# A nanobody against the citrate lyase acyl carrier protein

The surface this nanobody covers on the bacterial citrate lyase acyl carrier protein takes in several strands, a neighboring loop and part of a helix. It mixes hydrophobic side chains with charged ones.

Target sequence: MNIKKQAISGTLLSNDCLVAIEPGDGDIEIQIESIVKDAFGDQIEKAIREKLSEMNIVSCRVKIEDKGALDCTIKARVEVAVNRSYE

Starting nanobody: DVQLVESGGGLVQPGGSLRLSCAASGRSISNDIMGWFRQAPGKAREFVVAIESDGTTDDAVSLEGRFTISRDNAKNTVYLQINSLRPEDTAVYYCASVGAVRGSRGGELEFKEYWGQGTLVTVSS

A model of the two together, with the target as the first chain:
Amino acid sequence: MNIKKQAISGTLLSNDCLVAIEPGDGDIEIQIESIVKDAFGDQIEKAIREKLSEMNIVSCRVKIEDKGALDCTIKARVEVAVNRSYE
Amino acid sequence: DVQLVESGGGLVQPGGSLRLSCAASGRSISNDIMGWFRQAPGKAREFVVAIESDGTTDDAVSLEGRFTISRDNAKNTVYLQINSLRPEDTAVYYCASVGAVRGSRGGELEFKEYWGQGTLVTVSS
């Protein structure tokens, strides 16, 4: 599956996140901004990469702005953004 | 210069209904997350409802479904329908948009928020 266009998902609320995705150059690049980045940045990246792998995405750029979202919320927002990016 | 302009606020009686509009200019909202927030005097701004680019909506559970957002991308406008108005709904209502933009050439993606100046809704007998 190929990311075809930029798409975003999420909210501005606490304990949620904003996710944007766009086409990549043959790999996955992830930008993380998070109020808990120092403590949980690796976990946030892992959650994003796990969801992308599950959806068979091998090339994209992702930006996440996290305000304390649970991993399951992050994964849901990534999935929604990917689905919106196909069209 | 992106601008969001709210309109439709005013004085209404409890139990009444009101429709707010938010006209956007300077940027297409078709790919943005659009939302309504409100701020009562002396209180923090709070989330009311949002609508995403595919029409998916999310509303604050405490508002019991009385607030409905819709969008008309051809008019670059979002709406807020408020039903069964209560005195505690008295607030300034703000329209907001969130989009992803790229800064400089080859730069990072950024989320950009735009906010309107707000429109006052007063609910009293």

Residues are numbered sequentially along each chain, without an antibody numbering scheme. All structures and outcomes here come from computer modelling, with no laboratory measurement. Each mutant is compared with the parent sequence, meaning the best design so far.

## CDR3 on the strands, CDR2 on the helix

What does tryosine's ring do at position 109? The first mutant has tyrosine in place of binder Leu109, which lies against target Glu22 and Lys63 and hydrogen-bonds through its backbone to Gln31 and Lys63. It scores far below the parent. No reliable binding pose emerges, perhaps because a large ring cannot fit where the backbone sits so close to the strands.

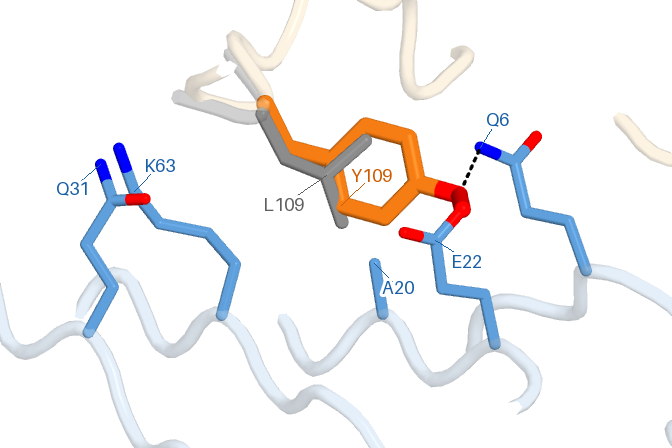
Tyrosine in place of Leu109 near target Glu22, Gln31 and Lys63, with the old side chain gray, the new one orange and target residues blue. These views use one predicted model apiece and draw its polar contacts as dashes; only those that persist from model to model count as bonds in the text.

How does the binder fare with tryptophan in place of Ser53 and methionine in place of Gly99? The old residues only graze target Arg84 and Ile8, respectively. The mutant is inferior by the score, and its placement is uncertain. Added bulk may be responsible, but the substitutions cannot be judged separately.

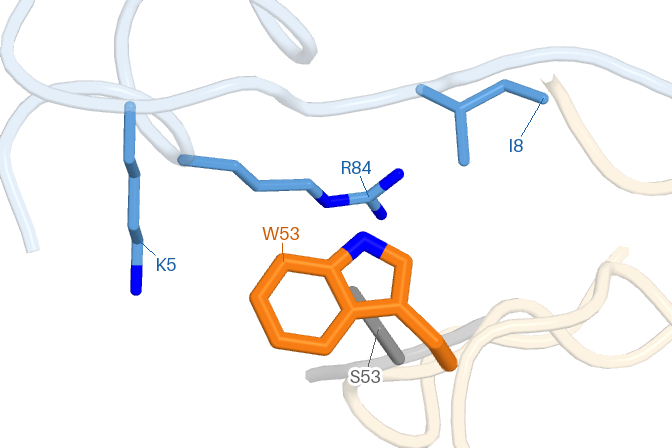
Tryptophan in place of Ser53, with target Lys5, Ile8 and Arg84.

What about methionine in place of Glu52? This binder glutamate forms a salt bridge with target Arg84 and a hydrogen bond to the Gly10 backbone. The mutant scores below the parent. The model finds no dependable pose, plausibly because methionine cannot replace those polar bonds.

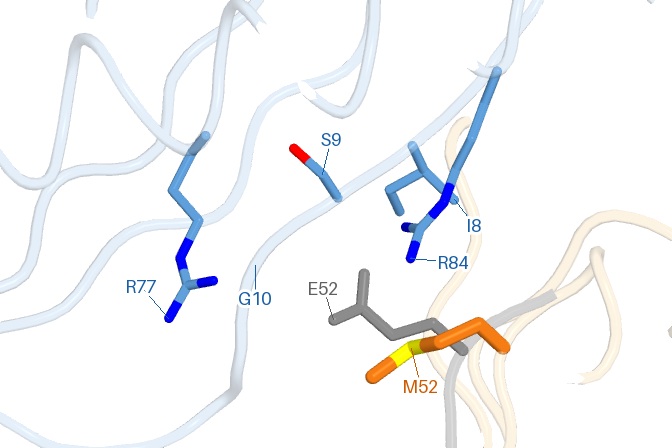
Methionine in place of Glu52, with target Gly10, Arg77 and Arg84.

How does arginine in place of Leu109 compare, given that the leucine rests on target Glu22 and Lys63? It is far inferior by the score, with no settled pose. Although arginine could pair with Glu22, it would also bring a long, positive side chain up against Lys63.

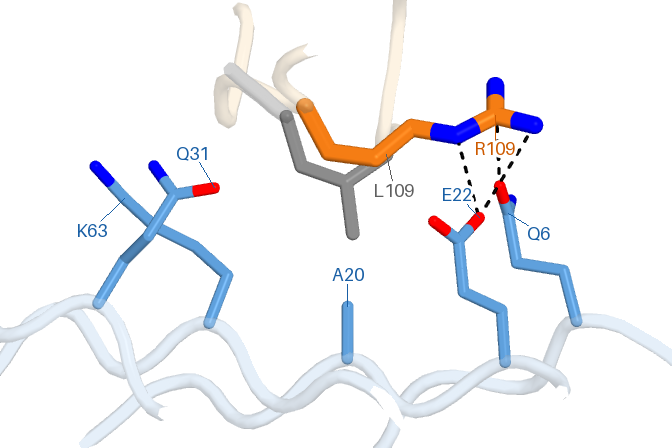
Arginine in place of Leu109, with target Glu22, Gln31 and Lys63.

What follows from serine in place of Asp32 and tyrosine in place of Thr56? These binder residues just brush target Ile8 and Arg84, respectively. The mutant scores about level with the parent. Ser32 has no lasting contact, and Tyr56 remains marginal. Elsewhere, binder Glu52 gains a salt bridge to target Arg77, Asp58 meets Thr11 and Leu109 meets Ala20, with no net benefit.

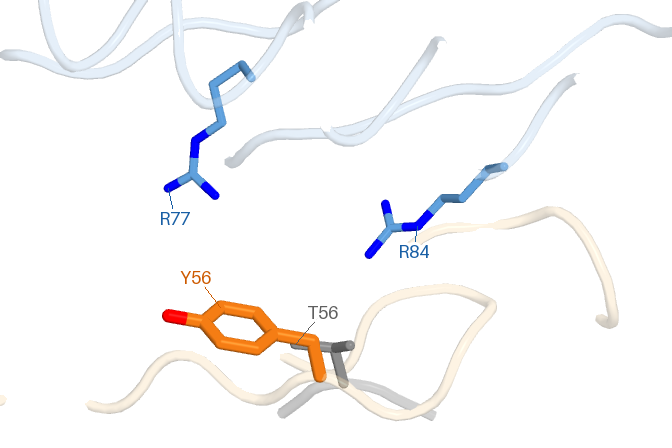
Tyrosine in place of Thr56, with target Arg77 and Arg84.

What happens with asparagine in place of Glu52, the partner of target Gly10 and Arg84, and phenylalanine in place of Glu108, which rests on target Gln31? By the score, little changes. Asn52 hydrogen-bonds to Arg84, as does binder Thr56, while Phe108 spreads over target Glu29, Ile30, Gln31, Arg61 and Val62. Binder Leu109 gains target Gln6 and Ala20 but loses its bond to Gln31 and its packing on Lys63, so gains and losses may cancel.

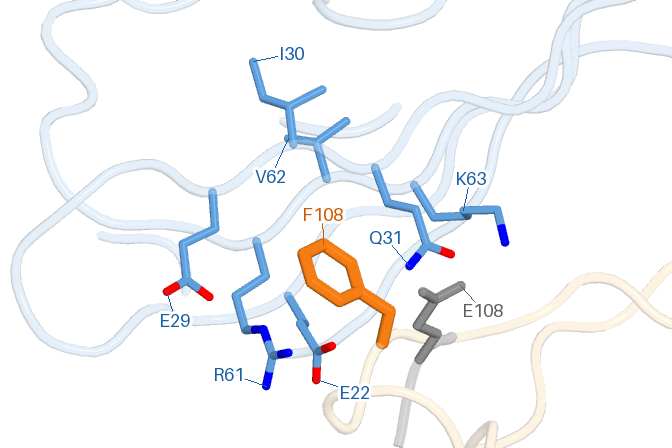
Phenylalanine in place of Glu108, with target Glu29, Ile30, Gln31, Arg61 and Val62.

How do proline in place of Val98 and phenylalanine in place of Leu109 turn out? The valine covers target Leu12 and Leu18, and the leucine covers Glu22 and Lys63. The mutant scores far below the parent and has no trustworthy pose. Proline could distort CDR3, or the ring could crowd the strands.

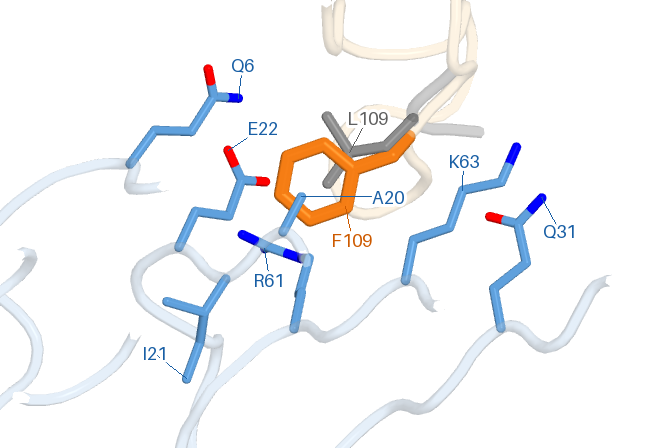
Phenylalanine in place of Leu109, with target Ala20, Glu22 and Lys63.

What of lysine in place of both Glu52 and Ser53? The glutamate pairs with target Arg84, which the serine only skims. This mutant is far inferior by the score, and the model cannot place it firmly. Positive charges facing an arginine are a likely cause.

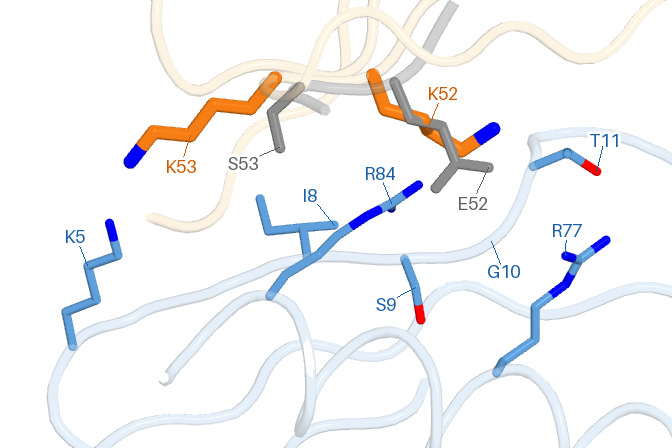
Lysine in place of Glu52 and Ser53, with target Lys5, Arg77 and Arg84.

What comes of lysine in place of Arg102, which forms a salt bridge with target Glu22, and isoleucine in place of Leu109, on Glu22 and Lys63? The score is essentially unchanged. Lys102 keeps the bridge, though it nears the like charge of target Arg61. Ile109 retains the backbone bonds and lies on target Glu22, Arg61, Val62 and Lys63, suggesting that a leucine-sized aliphatic side chain fits here.

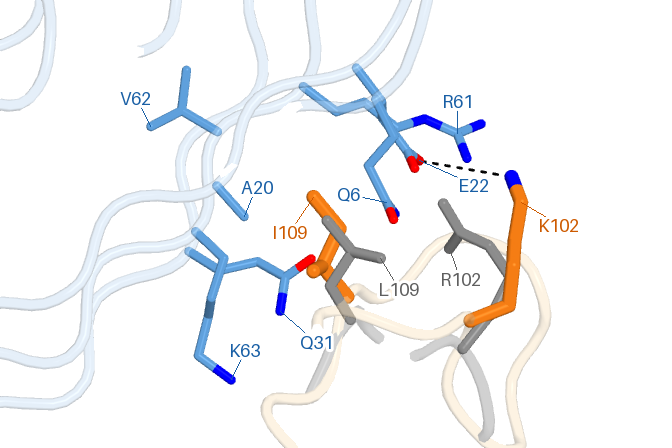
Isoleucine in place of Leu109 and lysine in place of Arg102, with target Glu22, Arg61 and Lys63.

## Around target Ile8 and the adjoining loop

What is the effect of arginine in place of Gly99, which scarcely reaches target Ile8? The mutant scores above the parent and becomes the new parent sequence. Arg99 still only grazes Ile8, while binder Glu52 gains a salt bridge to target Arg77 and Asp58 settles on Thr11. Those contacts also appeared in a mutant with no advantage, so they do not readily explain this one.

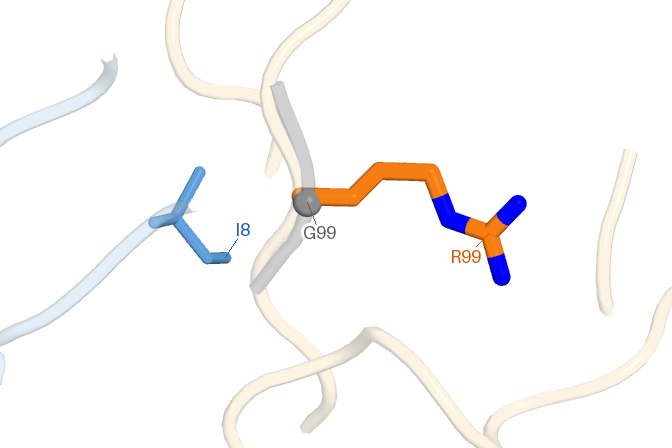
Arginine in place of Gly99, with target Ile8.

What results from glutamine in place of Glu52 and asparagine in place of Glu108? Binder Glu52 now engages target Gly10, Arg77 and Arg84, while Glu108 hardly meets Gln31. The mutant ties with the parent, or nearly so. Gln52 hydrogen-bonds to the Gly10 backbone and Arg84, and Asn108 rests on Gln31. Hydrogen bonding at position 52 seems able to stand in for charge, at least in this combination.

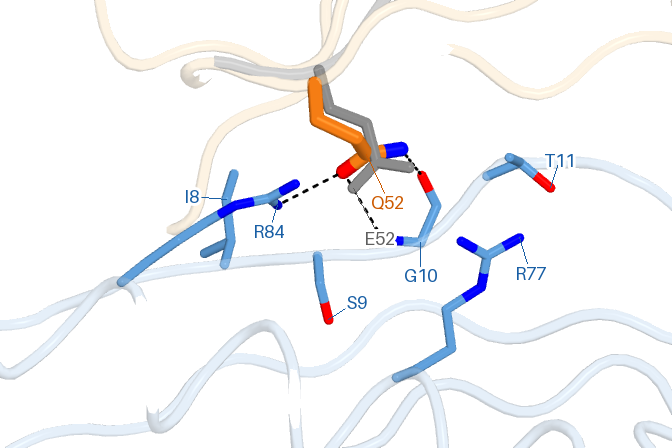
Glutamine in place of Glu52, with target Gly10, Arg77 and Arg84.

How does CDR1 respond to arginine in place of Asn31 and leucine in place of Ile33? The asparagine brushes target Ile8, and the isoleucine lies along Ile8, Ser9 and Gly10. The score falls far below the parent's, with no convincing pose. Either a poorer shape match or the added charge could be at fault.

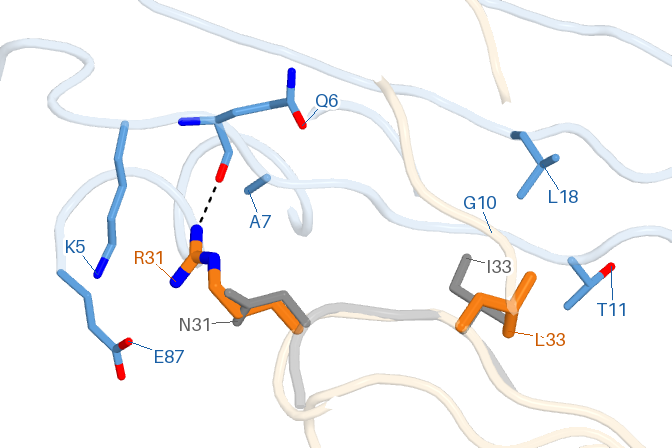
Leucine in place of Ile33 and arginine in place of Asn31, with target Lys5, Ala7 and Gly10.

What about lysine in place of Asp32, which now has no stable target contact, and arginine in place of Thr56, at the fringe of target Arg84? The mutant is far inferior by the score and lacks a reliable pose. Since serine and tyrosine were tolerated here, positive charge is the suspect, perhaps through repulsion from target Arg77 and Arg84.

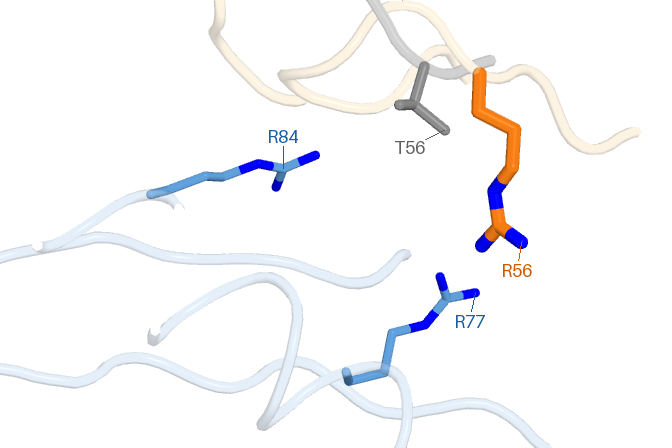
Arginine in place of Thr56, with target Arg77 and Arg84.

## The strand face and its margins

What do glutamine in place of Glu108 and isoleucine in place of Phe111 bring? The glutamate skims target Gln31, and the ring covers Leu18, Val19, Ala20, Lys63 and Glu65. The mutant is superior by the score, and both substitutions carry forward. Gln108 hydrogen-bonds to Gln31, Ile111 trades Val19 for Ile8, and binder Leu109 gains target Ala20, Ile21 and Val62. CDR3 may sit more snugly, though neither substitution is tested alone.

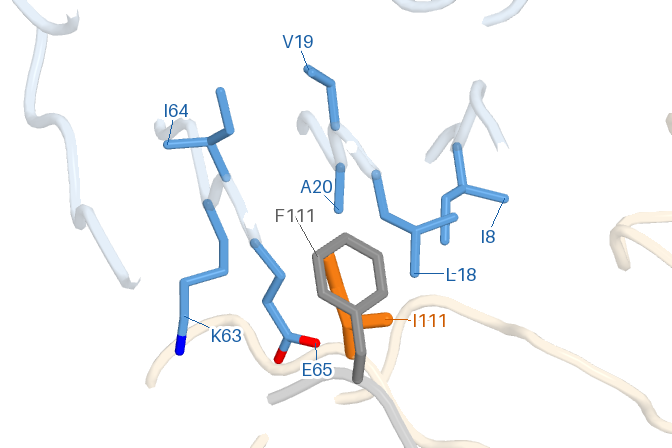
Isoleucine in place of Phe111, with target Ile8, Leu18, Ala20, Lys63 and Glu65.

Where do histidine in place of Asp58, which rests on target Thr11, and threonine in place of Arg102, the partner of target Glu22, leave the design? It scores above the parent and replaces it. His58 stays on Thr11, and Thr102 hydrogen-bonds to target Gln6. The salt bridges to target Glu22 and Arg77 both disappear, so they seem dispensable, but the gain cannot be assigned to either substitution.

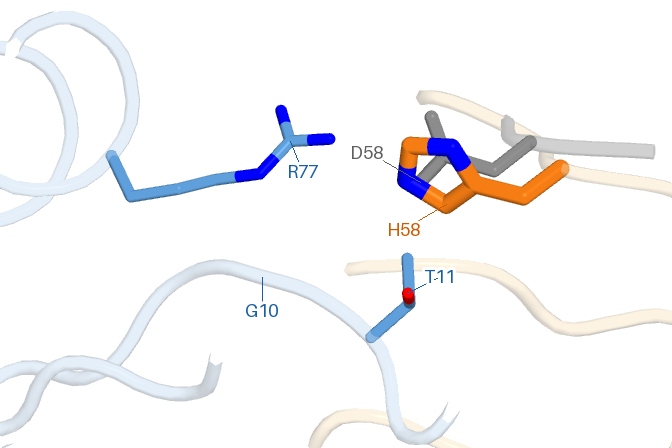
Histidine in place of Asp58, with target Gly10, Thr11 and Arg77.

What happens with arginine in place of Ser53 and proline in place of Gln108? The serine grazes target Arg84, and the glutamine no longer holds a consistent contact. The mutant scores far below the parent. Arg53 forms a salt bridge with target Glu87 but approaches Lys5, Pro108 just brushes Gln31, and binder Thr102 bonds to target Glu22. Repulsion and a constrained loop could both contribute.

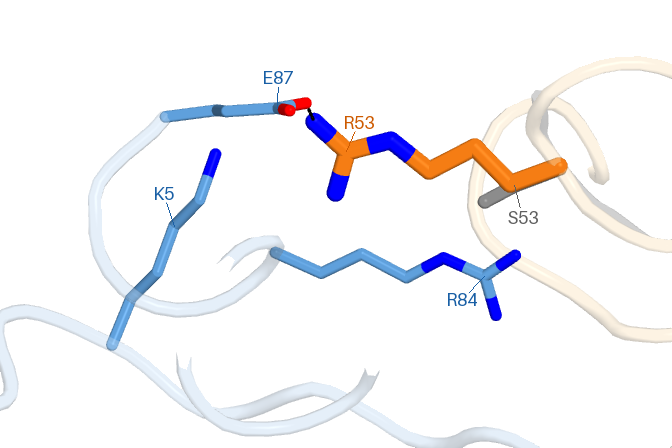
Arginine in place of Ser53 in the proline-containing mutant, with target Lys5, Arg84 and Glu87.

And arginine in place of Ser53 alone, at the edge of target Arg84? It is inferior by the score, though less severely. Arg53 pairs with target Glu87 and lies against Arg84, but repulsion from Lys5 and Arg84 probably outweighs that. The comparison suggests that proline deepens the previous loss.

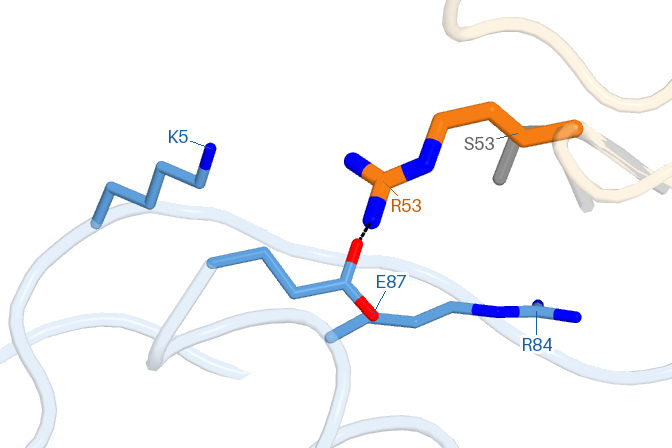
Arginine in place of Ser53 alone, with target Lys5, Arg84 and Glu87.

## What this target wants

The best design carries His58, Arg99, Thr102, Gln108 and Ile111. It scores far above the starting nanobody, and its predicted interface is moderately confident.

Best sequence: DVQLVESGGGLVQPGGSLRLSCAASGRSISNDIMGWFRQAPGKAREFVVAIESDGTTHDAVSLEGRFTISRDNAKNTVYLQINSLRPEDTAVYYCASVRAVTGSRGGQLEIKEYWGQGTLVTVSS

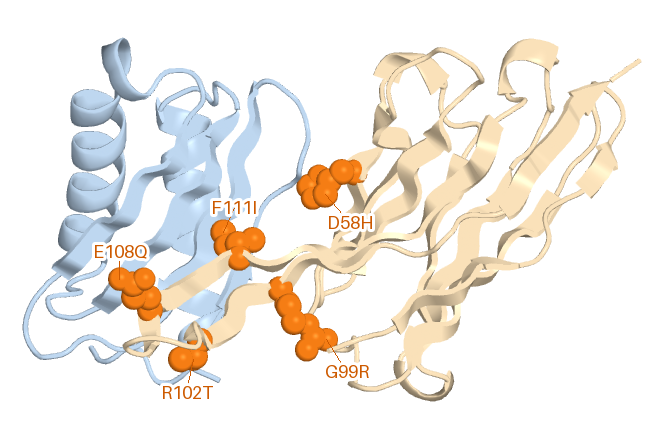
The whole final complex, with the target pale blue, the binder pale orange and side chains that differ from the start as orange spheres.

On the target's strands, the predictions favor branched aliphatic side chains: leucine or isoleucine at binder position 109, with its backbone bonded to target Gln31, and isoleucine at 111, introduced together with Gln108. Along the target's stretch from Ile8 to Leu18, binder Ile33, Phe37, Phe47 and Val98 supply hydrophobic contact.

Facing target Gly10 and Arg84, the predictions favor an acid or amide at binder position 52, with Asp54 also pairing with Arg84. They also favor Arg99, for unclear reasons, and His58 combined with Thr102.

The modelled results argue against rings or arginine at binder position 109, methionine at 52, bulky residues at 53, and lysine or arginine in CDR2 near the target's basic helix. Proline in CDR3 and the Arg31–Leu33 pair in CDR1 appear only in mutants that score far below their parents.